# Reshaping a nanobody against NirD

The surface this nanobody covers is a patchwork of loops and short stretches of strand, where charged side chains and exposed backbone lie beside valines and prolines. It belongs to NirD, the small subunit of a bacterial nitrite reductase.

Target sequence: MIQTIVPTQSNCETIQWISICTLEDIYPNTGVCAWVNGEQIAIFRVVGREDETNRNAINNNQVYAISNYDPFSQAYVLSRGLVGDRNGVLKVASPIYKQNFCLATGRCLDDETVSLPVFPVRVVDGQVEVGFASAA

Starting nanobody: QVQLVESGGGLVQAGGSLRLSCAASRSNAIIYAMGWYRQAPGKQRELVADINLQGYTTYADSVKGRFTIARDNAKNTAYLQMNSLKPEDTAVYYCNANAYSDGYELLWGQGTQVTVSS

Computed backbone of the complex, before any changes:
Amino acid sequence: MIQTIVPTQSNCETIQWISICTLEDIYPNTGVCAWVNGEQIAIFRVVGREDETNRNAINNNQVYAISNYDPFSQAYVLSRGLVGDRNGVLKVASPIYKQNFCLATGRCLDDETVSLPVFPVRVVDGQVEVGFASAA
Amino acid sequence: QVQLVESGGGLVQAGGSLRLSCAASRSNAIIYAMGWYRQAPGKQRELVADINLQGYTTYADSVKGRFTIARDNAKNTAYLQMNSLKPEDTAVYYCNANAYSDGYELLWGQGTQVTVSS
Repeated sequence: MIQTIVPTQSNCETIQWISICTLEDIYPNTGVCAWVNGEQIAIFRVVGREDETNRNAINNNQVYAISNYDPFSQAYVLSRGLVGDRNGVLKVASPIYKQNFCLATGRCLDDETVSLPVFPVRVVDGQVEVGFASAA
Repeated sequence: QVQLVESGGGLVQAGGSLRLSCAASRSNAIIYAMGWYRQAPGKQRELVADINLQGYTTYADSVKGRFTIARDNAKNTAYLQMNSLKPEDTAVYYCNANAYSDGYELLWGQGTQVTVSS
């Protein structure tokens, strides 16, 4: 688990960016857990198919950040889940009760009333950074 | 209280096009994901298209190649361009958003009717 605290605000469209780890710290198609800015976050590295947009074409390494909390099992376990695809939707299956969460948006694919927090995430100079909302 | 304001529905002939819009009312909220679900009579609501803050998109298989979702992050607004419409696309379309302001919340719009006649 990687933990980082960054007190300074980011100047990227009201998003504060916090450096977590290097991209190479995350084995392809797996996740890691990090404690950052008061949140336990699961960060996934997905290597696979290019989506249809040019903005996602670089290196086919996509990173995603969602809450590590699985509300069905009430445990912080999603970083240990199985990454996969359901009908073209990248998702993680919880290791406990197997509910599936969309990696990009946090929506539960098995229950439309459930959604997890998701976080902006990017790779800058080999560093994985997670974004948080800035005050006002 | 955050609301989603939807527009753009209506009646259209098969093969036609419509564009749906969804705008979040609260300017200080971060909208991490926006998208549309749809519900036809007698069926469960299903995800149609979704887009996150960074522009990553998700589409149901039934609409891939025909529908395009986009968002304007500065306006907290998403757009769903629906081309090559089929009668089976007839449904109430609900905008949905995963938002953060003073906490995380899942927001639903009121729904807009799309009717595709054969």

Every structure and outcome here comes from computer prediction, with no assay behind it. Residues are numbered sequentially along each chain, not by an antibody scheme.

All three binding loops of the starting nanobody meet the target. CDR1 covers NirD's V118 to P120 and reaches A133, CDR2 engages its A104, T105 and R107, and CDR3 lies along its R107, S115 and P117. Each step changes the current lead, meaning the best nanobody so far, and only improvements carry forward.

## Step 1: I30→L

The I30→L variant is predicted to bind about as well as the starting design. Isoleucine and leucine are hydrophobic isomers, and either one at this CDR1 position rests against the target's A133. The pose shifts and the binder's D61 loses touch with NirD's N87, at no apparent net cost. I30 stays.

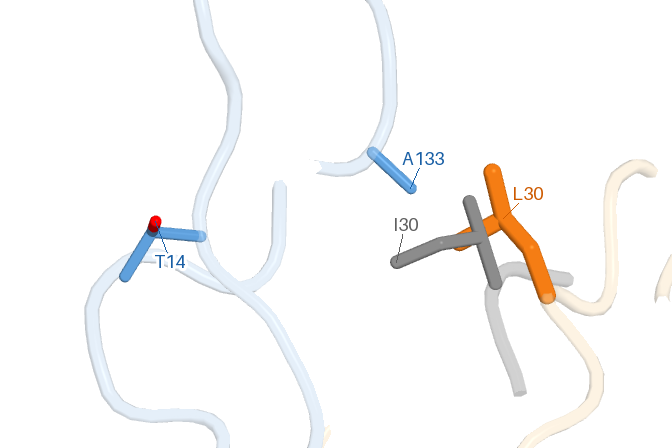
I30→L near target T14 and A133, with the old side chain gray, the new one orange and target residues blue. Dashes in these pictures mark polar contacts in a single prediction; the text goes by what most predictions agree on, which may be fewer bonds.

## Step 2: N52→S

The N52→S variant's predicted grip is looser than before. In CDR2, N52 hydrogen-bonds to the backbone of the target's A104. Serine is also polar but shorter, so it may not reach that partner. The variant cannot be placed reliably on NirD, which leaves this an inference.

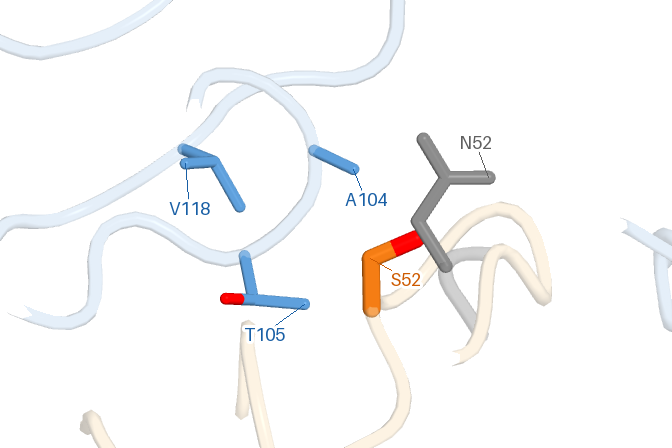
N52→S beside target A104, T105 and V118.

## Step 3: D50→E + Y104→R

D50→E + Y104→R makes predicted binding much weaker. D50 in CDR2 forms a hydrogen bond with the target's T105 and a salt bridge with its R107, while Y104 in CDR3 leans on its P117. Glutamate keeps the charge but may carry it too far out, and arginine replaces a ring well suited to proline. No dependable pose emerges, and either change could be responsible.

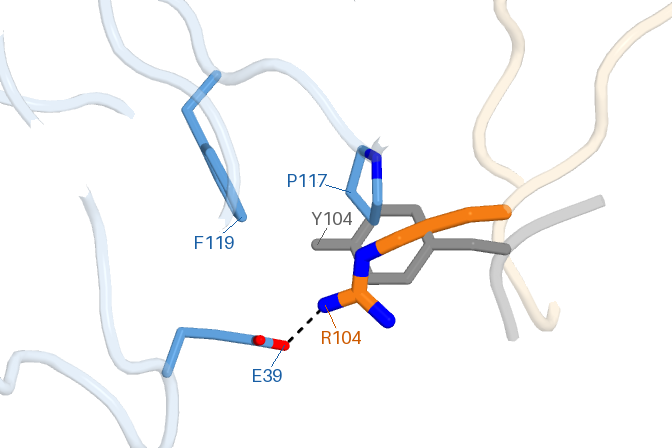
Y104→R with target E39, P117 and F119.

## Step 4: I31→Y + L106→M

Once I31→Y + L106→M is made, the binder is expected to grip more tightly than the current lead. In CDR3, leucine 106 meets only the target's S115, whereas the longer, more flexible methionine also reaches T113. Position 31 in CDR1 makes no consistent contact either way. The extra reach is a plausible explanation, though the two changes are not tested apart. Both enter the current lead.

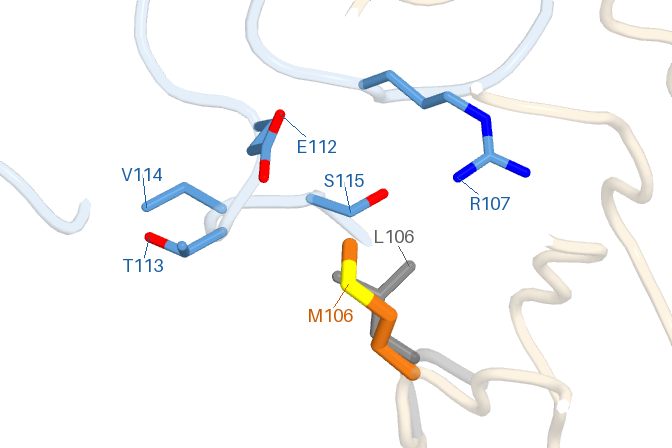
L106→M among target R107 and E112 to S115.

## Step 5: D50→H + Y104→F

Under D50→H + Y104→F, modelled binding is far worse, with no trustworthy pose. Histidine removes the negative charge facing the target's R107. Phenylalanine loses only a hydroxyl, keeping the ring that in the current lead lies against NirD's P117 and F119. The salt bridge seems the likelier casualty, but the pair cannot settle that.

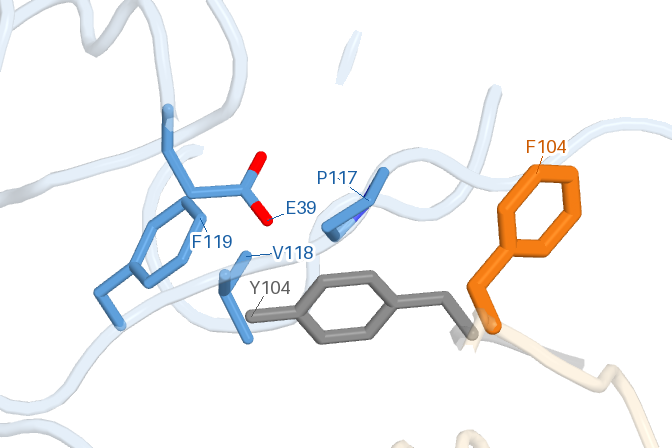
Y104→F, laid onto the earlier design's pose, with target E39 and P117 to F119.

## Step 6: N52→F + L53→P

The binder is changed by N52→F + L53→P, and the prediction is a severe loss of binding. A phenylalanine side chain cannot replace N52's hydrogen bond to the target's A104. L53 only grazes NirD's I15 and P120, but proline restricts the backbone and could distort CDR2. The variant finds no clear placement.

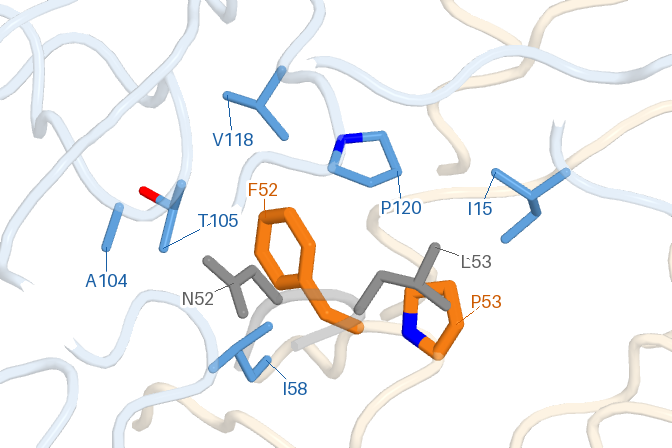
N52→F + L53→P with target residues including I15, A104, T105 and P120.

## Step 7: Q54→K + N96→R

The Q54→K + N96→R variant is predicted to be a much weaker binder than the current lead. In CDR2, lysine keeps Q54's hydrogen bond to the backbone of the target's V121 but loses its contact with P120. In CDR3, N96's hydrogen bond to NirD's R107 gives way to an arginine that merely brushes R107 and S115, perhaps because like charges repel. The pose also shifts, moving the binder's Y56 from the target's Y64 to the backbone of its G88 and L90.

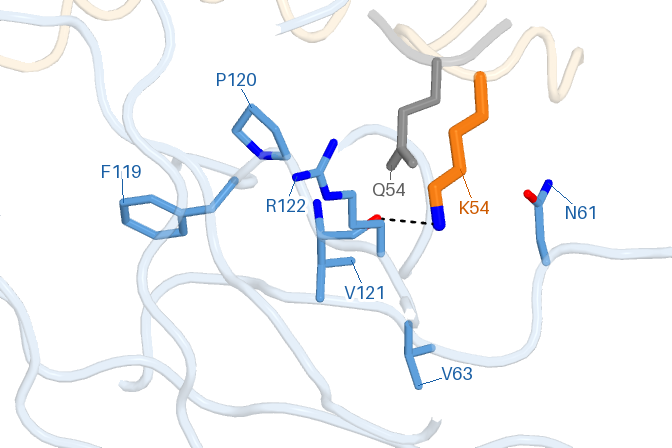
Q54→K near target F119, P120, V121 and R122.

## Step 8: Y32→L + N52→D

The Y32→L + N52→D variant's computed grip is far looser, and its pose is uncertain. In CDR1, Y32 spreads across the target's V118, F119 and P120, a patch that leucine may cover poorly. Aspartate resembles N52 in shape but lacks the amide's donor group, which the bond to NirD's A104 may need.

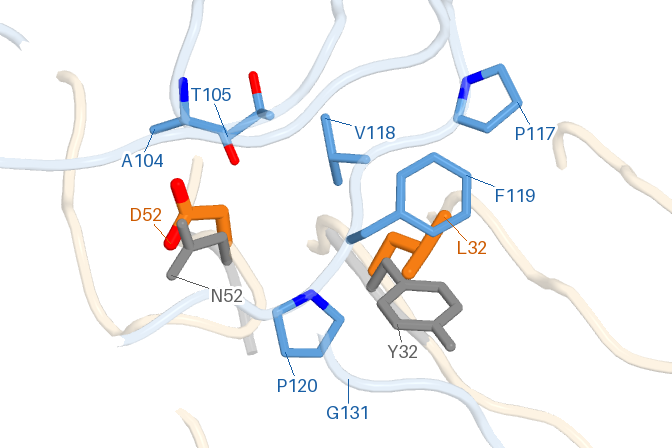
Y32→L + N52→D, laid onto the earlier design's pose, with target A104, T105 and P117 to P120.

## Step 9: Y59→F + Y104→L

Y59→F + Y104→L makes no appreciable difference to predicted binding. Leucine 104 holds on to the target's P117 and trades F119 for S115 and L116. Position 59 in CDR2 goes from no stable contact to a faint one with NirD's V89. Position 104 can evidently manage without a ring here, which points suspicion at the D50 changes in steps 3 and 5. Neither change is kept.

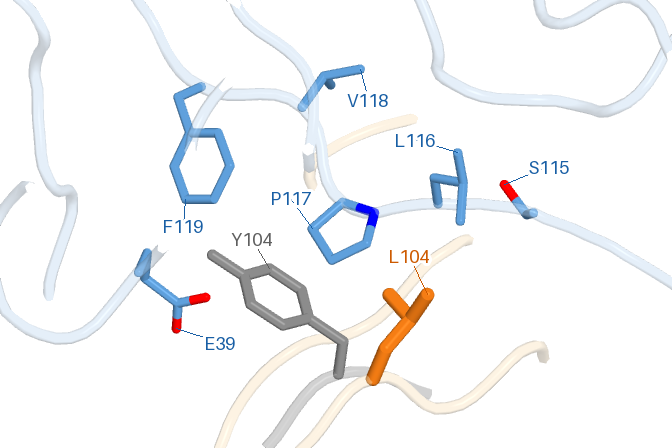
Y104→L alongside target E39 and S115 to F119.

## Step 10: N52→D + T58→S

With N52→D + T58→S, the binder is expected to hold NirD far more loosely, with no reliable pose. Serine lacks the methyl group of T58, a CDR2 residue that sits against the target's V89. Aspartate again removes the amide facing NirD's A104. Both pairs containing N52→D fare badly, which implicates it without isolating it.

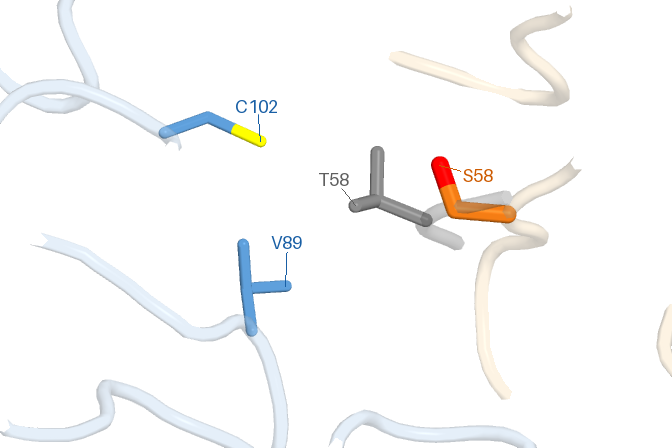
T58→S next to target V89 and C102.

## Step 11: I30→V

Under I30→V, predicted binding is better. Isoleucine touches only the target's A133, yet the smaller valine meets A133, S134 and A135. Trimming a carbon may let CDR1 settle closer, something the equally large leucine of step 1 does not offer. Elsewhere, the binder's Y104 gains a hydrogen bond to NirD's E39. V30 joins the current lead.

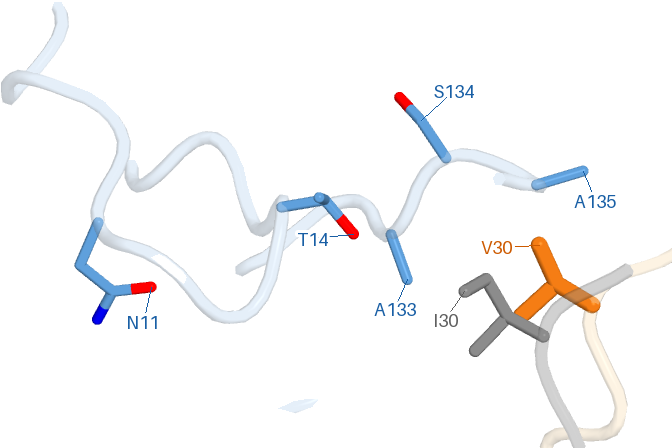
I30→V with target N11, T14 and A133 to A135.

## Step 12: Q54→N + M106→L

The binder receives Q54→N + M106→L, and modelled binding is badly impaired. Asparagine, a carbon shorter than glutamine, loses both the target's P120 and the hydrogen bond to its V121. Leucine retains NirD's S115 but gives up T113 and V114. The pose shifts, rearranging CDR1's contacts. Lost reach at either position could explain the drop.

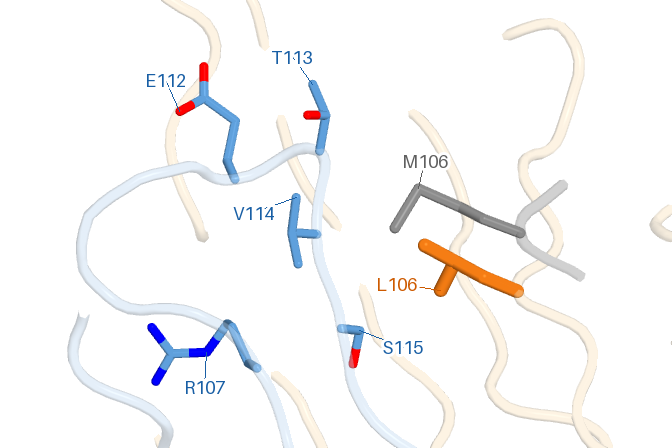
M106→L facing target R107 and E112 to S115.

## Step 13: N98→S

The N98→S variant is computed to be a far weaker binder than the current lead. N98 in CDR3 hydrogen-bonds to the target's S115, which serine scarcely reaches. The binder's Y104 also loses its bond to NirD's E39, and its Y32 swaps the target's P117 for P120. The asparagine may therefore help position its neighbours as well.

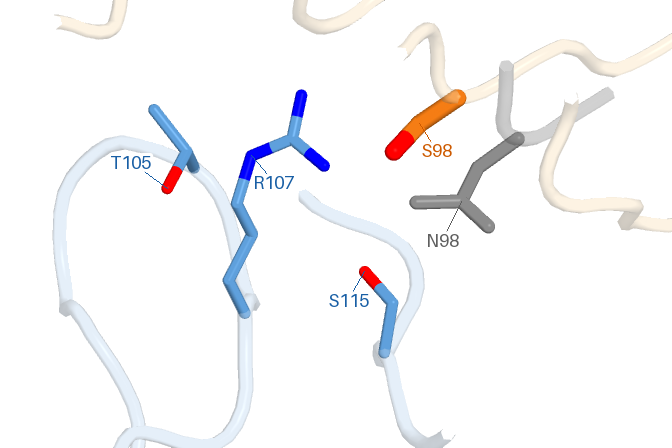
N98→S with target T105, R107 and S115.

## Step 14: N28→S + G55→Y

The N28→S + G55→Y variant's predicted grip is tighter than before. Position 28 in CDR1 only skims the target's A135 with either side chain, and position 55 in CDR2 has no lasting contact before or after. The contacts do not explain the gain. Both changes pass into the current lead.

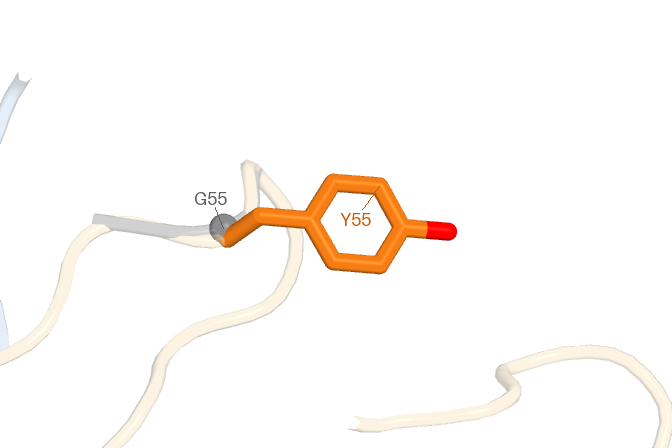
G55→Y, with no target residue close enough to draw.

## Step 15: S27→K

S27→K makes modelled binding much weaker. Serine and lysine alike make only glancing contact from CDR1 with the target's A135 and A136, and the binder's A33 even gains a contact with NirD's T105. Lysine adds length and positive charge, but nothing in the contacts accounts for the loss.

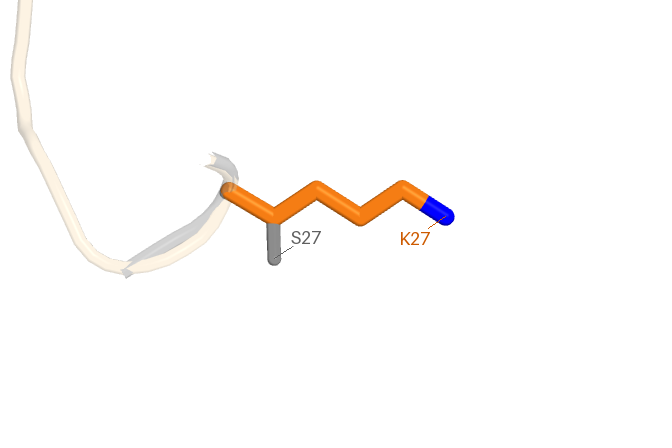
S27→K, with no target residue near enough to show.

## Step 16: I51→L + N98→Y

Once I51→L + N98→Y is made, the binder is expected to grip far more loosely, and no convincing pose appears. I51 in CDR2 has only marginal contact with the target's T105, while N98 supplies the hydrogen bond to its S115. A bulky tyrosine probably cannot reproduce that bond, in keeping with step 13, although I51→L may contribute.

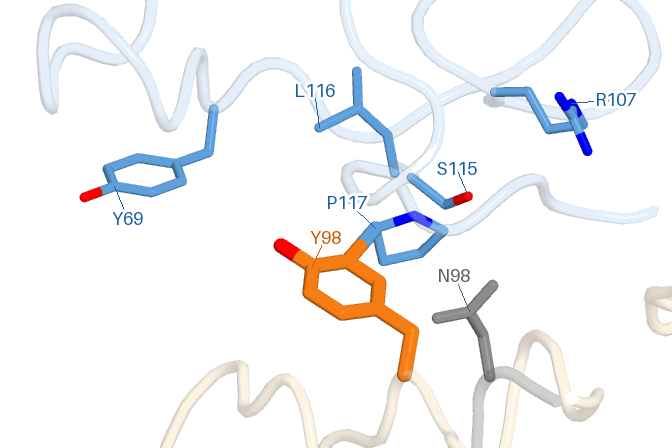
N98→Y amid target Y69, R107 and S115 to P117.

## Step 17: Y32→F + Q54→L

Under Y32→F + Q54→L, computed binding is far worse and the placement is unresolved. Phenylalanine keeps the ring that now rests on the target's P117 but drops the hydroxyl. Leucine might still cover NirD's P120, but its side chain cannot hydrogen-bond to V121. Either missing polar group could matter.

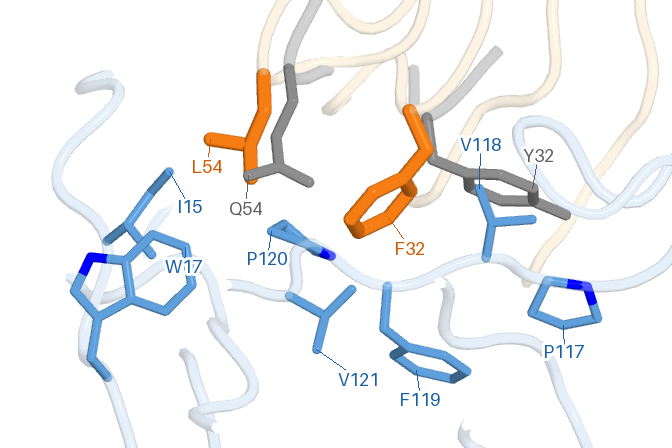
Y32→F + Q54→L with target I15, W17 and P117 to V121.

## Step 18: Y56→S + N96→K

The binder is changed by Y56→S + N96→K, and what follows is a large predicted loss, with no settled pose. Serine strips away the CDR2 ring that lies against the target's Y64 and A104. Lysine puts a positive charge where N96 hydrogen-bonds to NirD's R107, echoing step 7. Both are plausible causes.

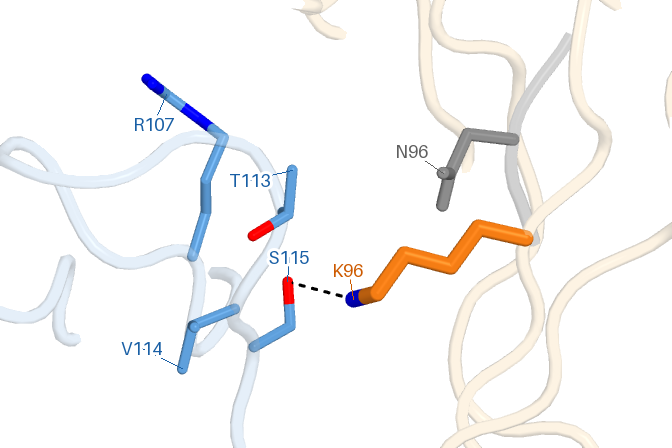
N96→K beside target R107 and T113 to S115.

## The resulting design: N28→S + I30→V + I31→Y + G55→Y + L106→M

The best design overall is the lead from step 14, which is predicted to bind far better than the start and has a confidently modelled interface.

Final sequence: QVQLVESGGGLVQAGGSLRLSCAASRSSAVYYAMGWYRQAPGKQRELVADINLQYYTTYADSVKGRFTIARDNAKNTAYLQMNSLKPEDTAVYYCNANAYSDGYEMLWGQGTQVTVSS

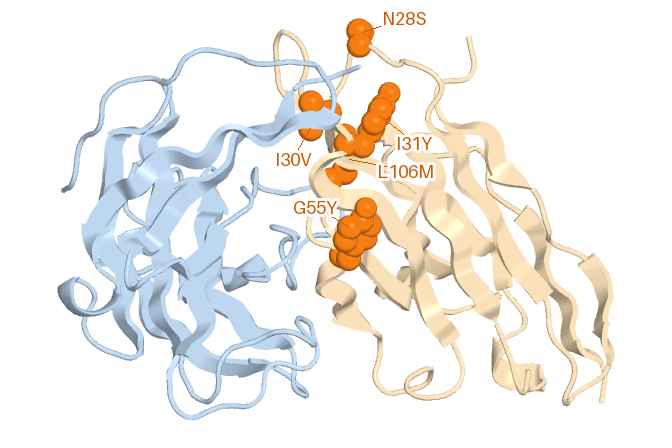
The whole final complex, with the target pale blue, the binder pale orange and side chains that differ from the start as orange spheres.

## What NirD wants from a binder

The predictions favor a polar core with closely matched side-chain lengths. The binder's D50 pairs with the target's T105 and R107. Around it, the amides N52, Q54, N96 and N98 hydrogen-bond to NirD's A104 backbone, V121 backbone, R107 and S115, respectively. Every variant that alters one of these five fares worse, though only N52 and N98 are changed alone.

Beyond that core, the favored design has a small valine at 30 against the target's A133 to A135, and a long methionine at 106 along its T113 to S115. It keeps tyrosines at 32 and 56, plus the untested framework contacts of Y37 and R45 around NirD's R107 and E112. Binder position 104 accepts leucine in one pairing, while S28, Y31 and Y55 arrive in improved pairs without a clear interface role.

The predictions argue against shortening the core amides or removing their hydrogen-bonding groups, placing positive charge opposite the target's R107, and putting lysine at binder position 27.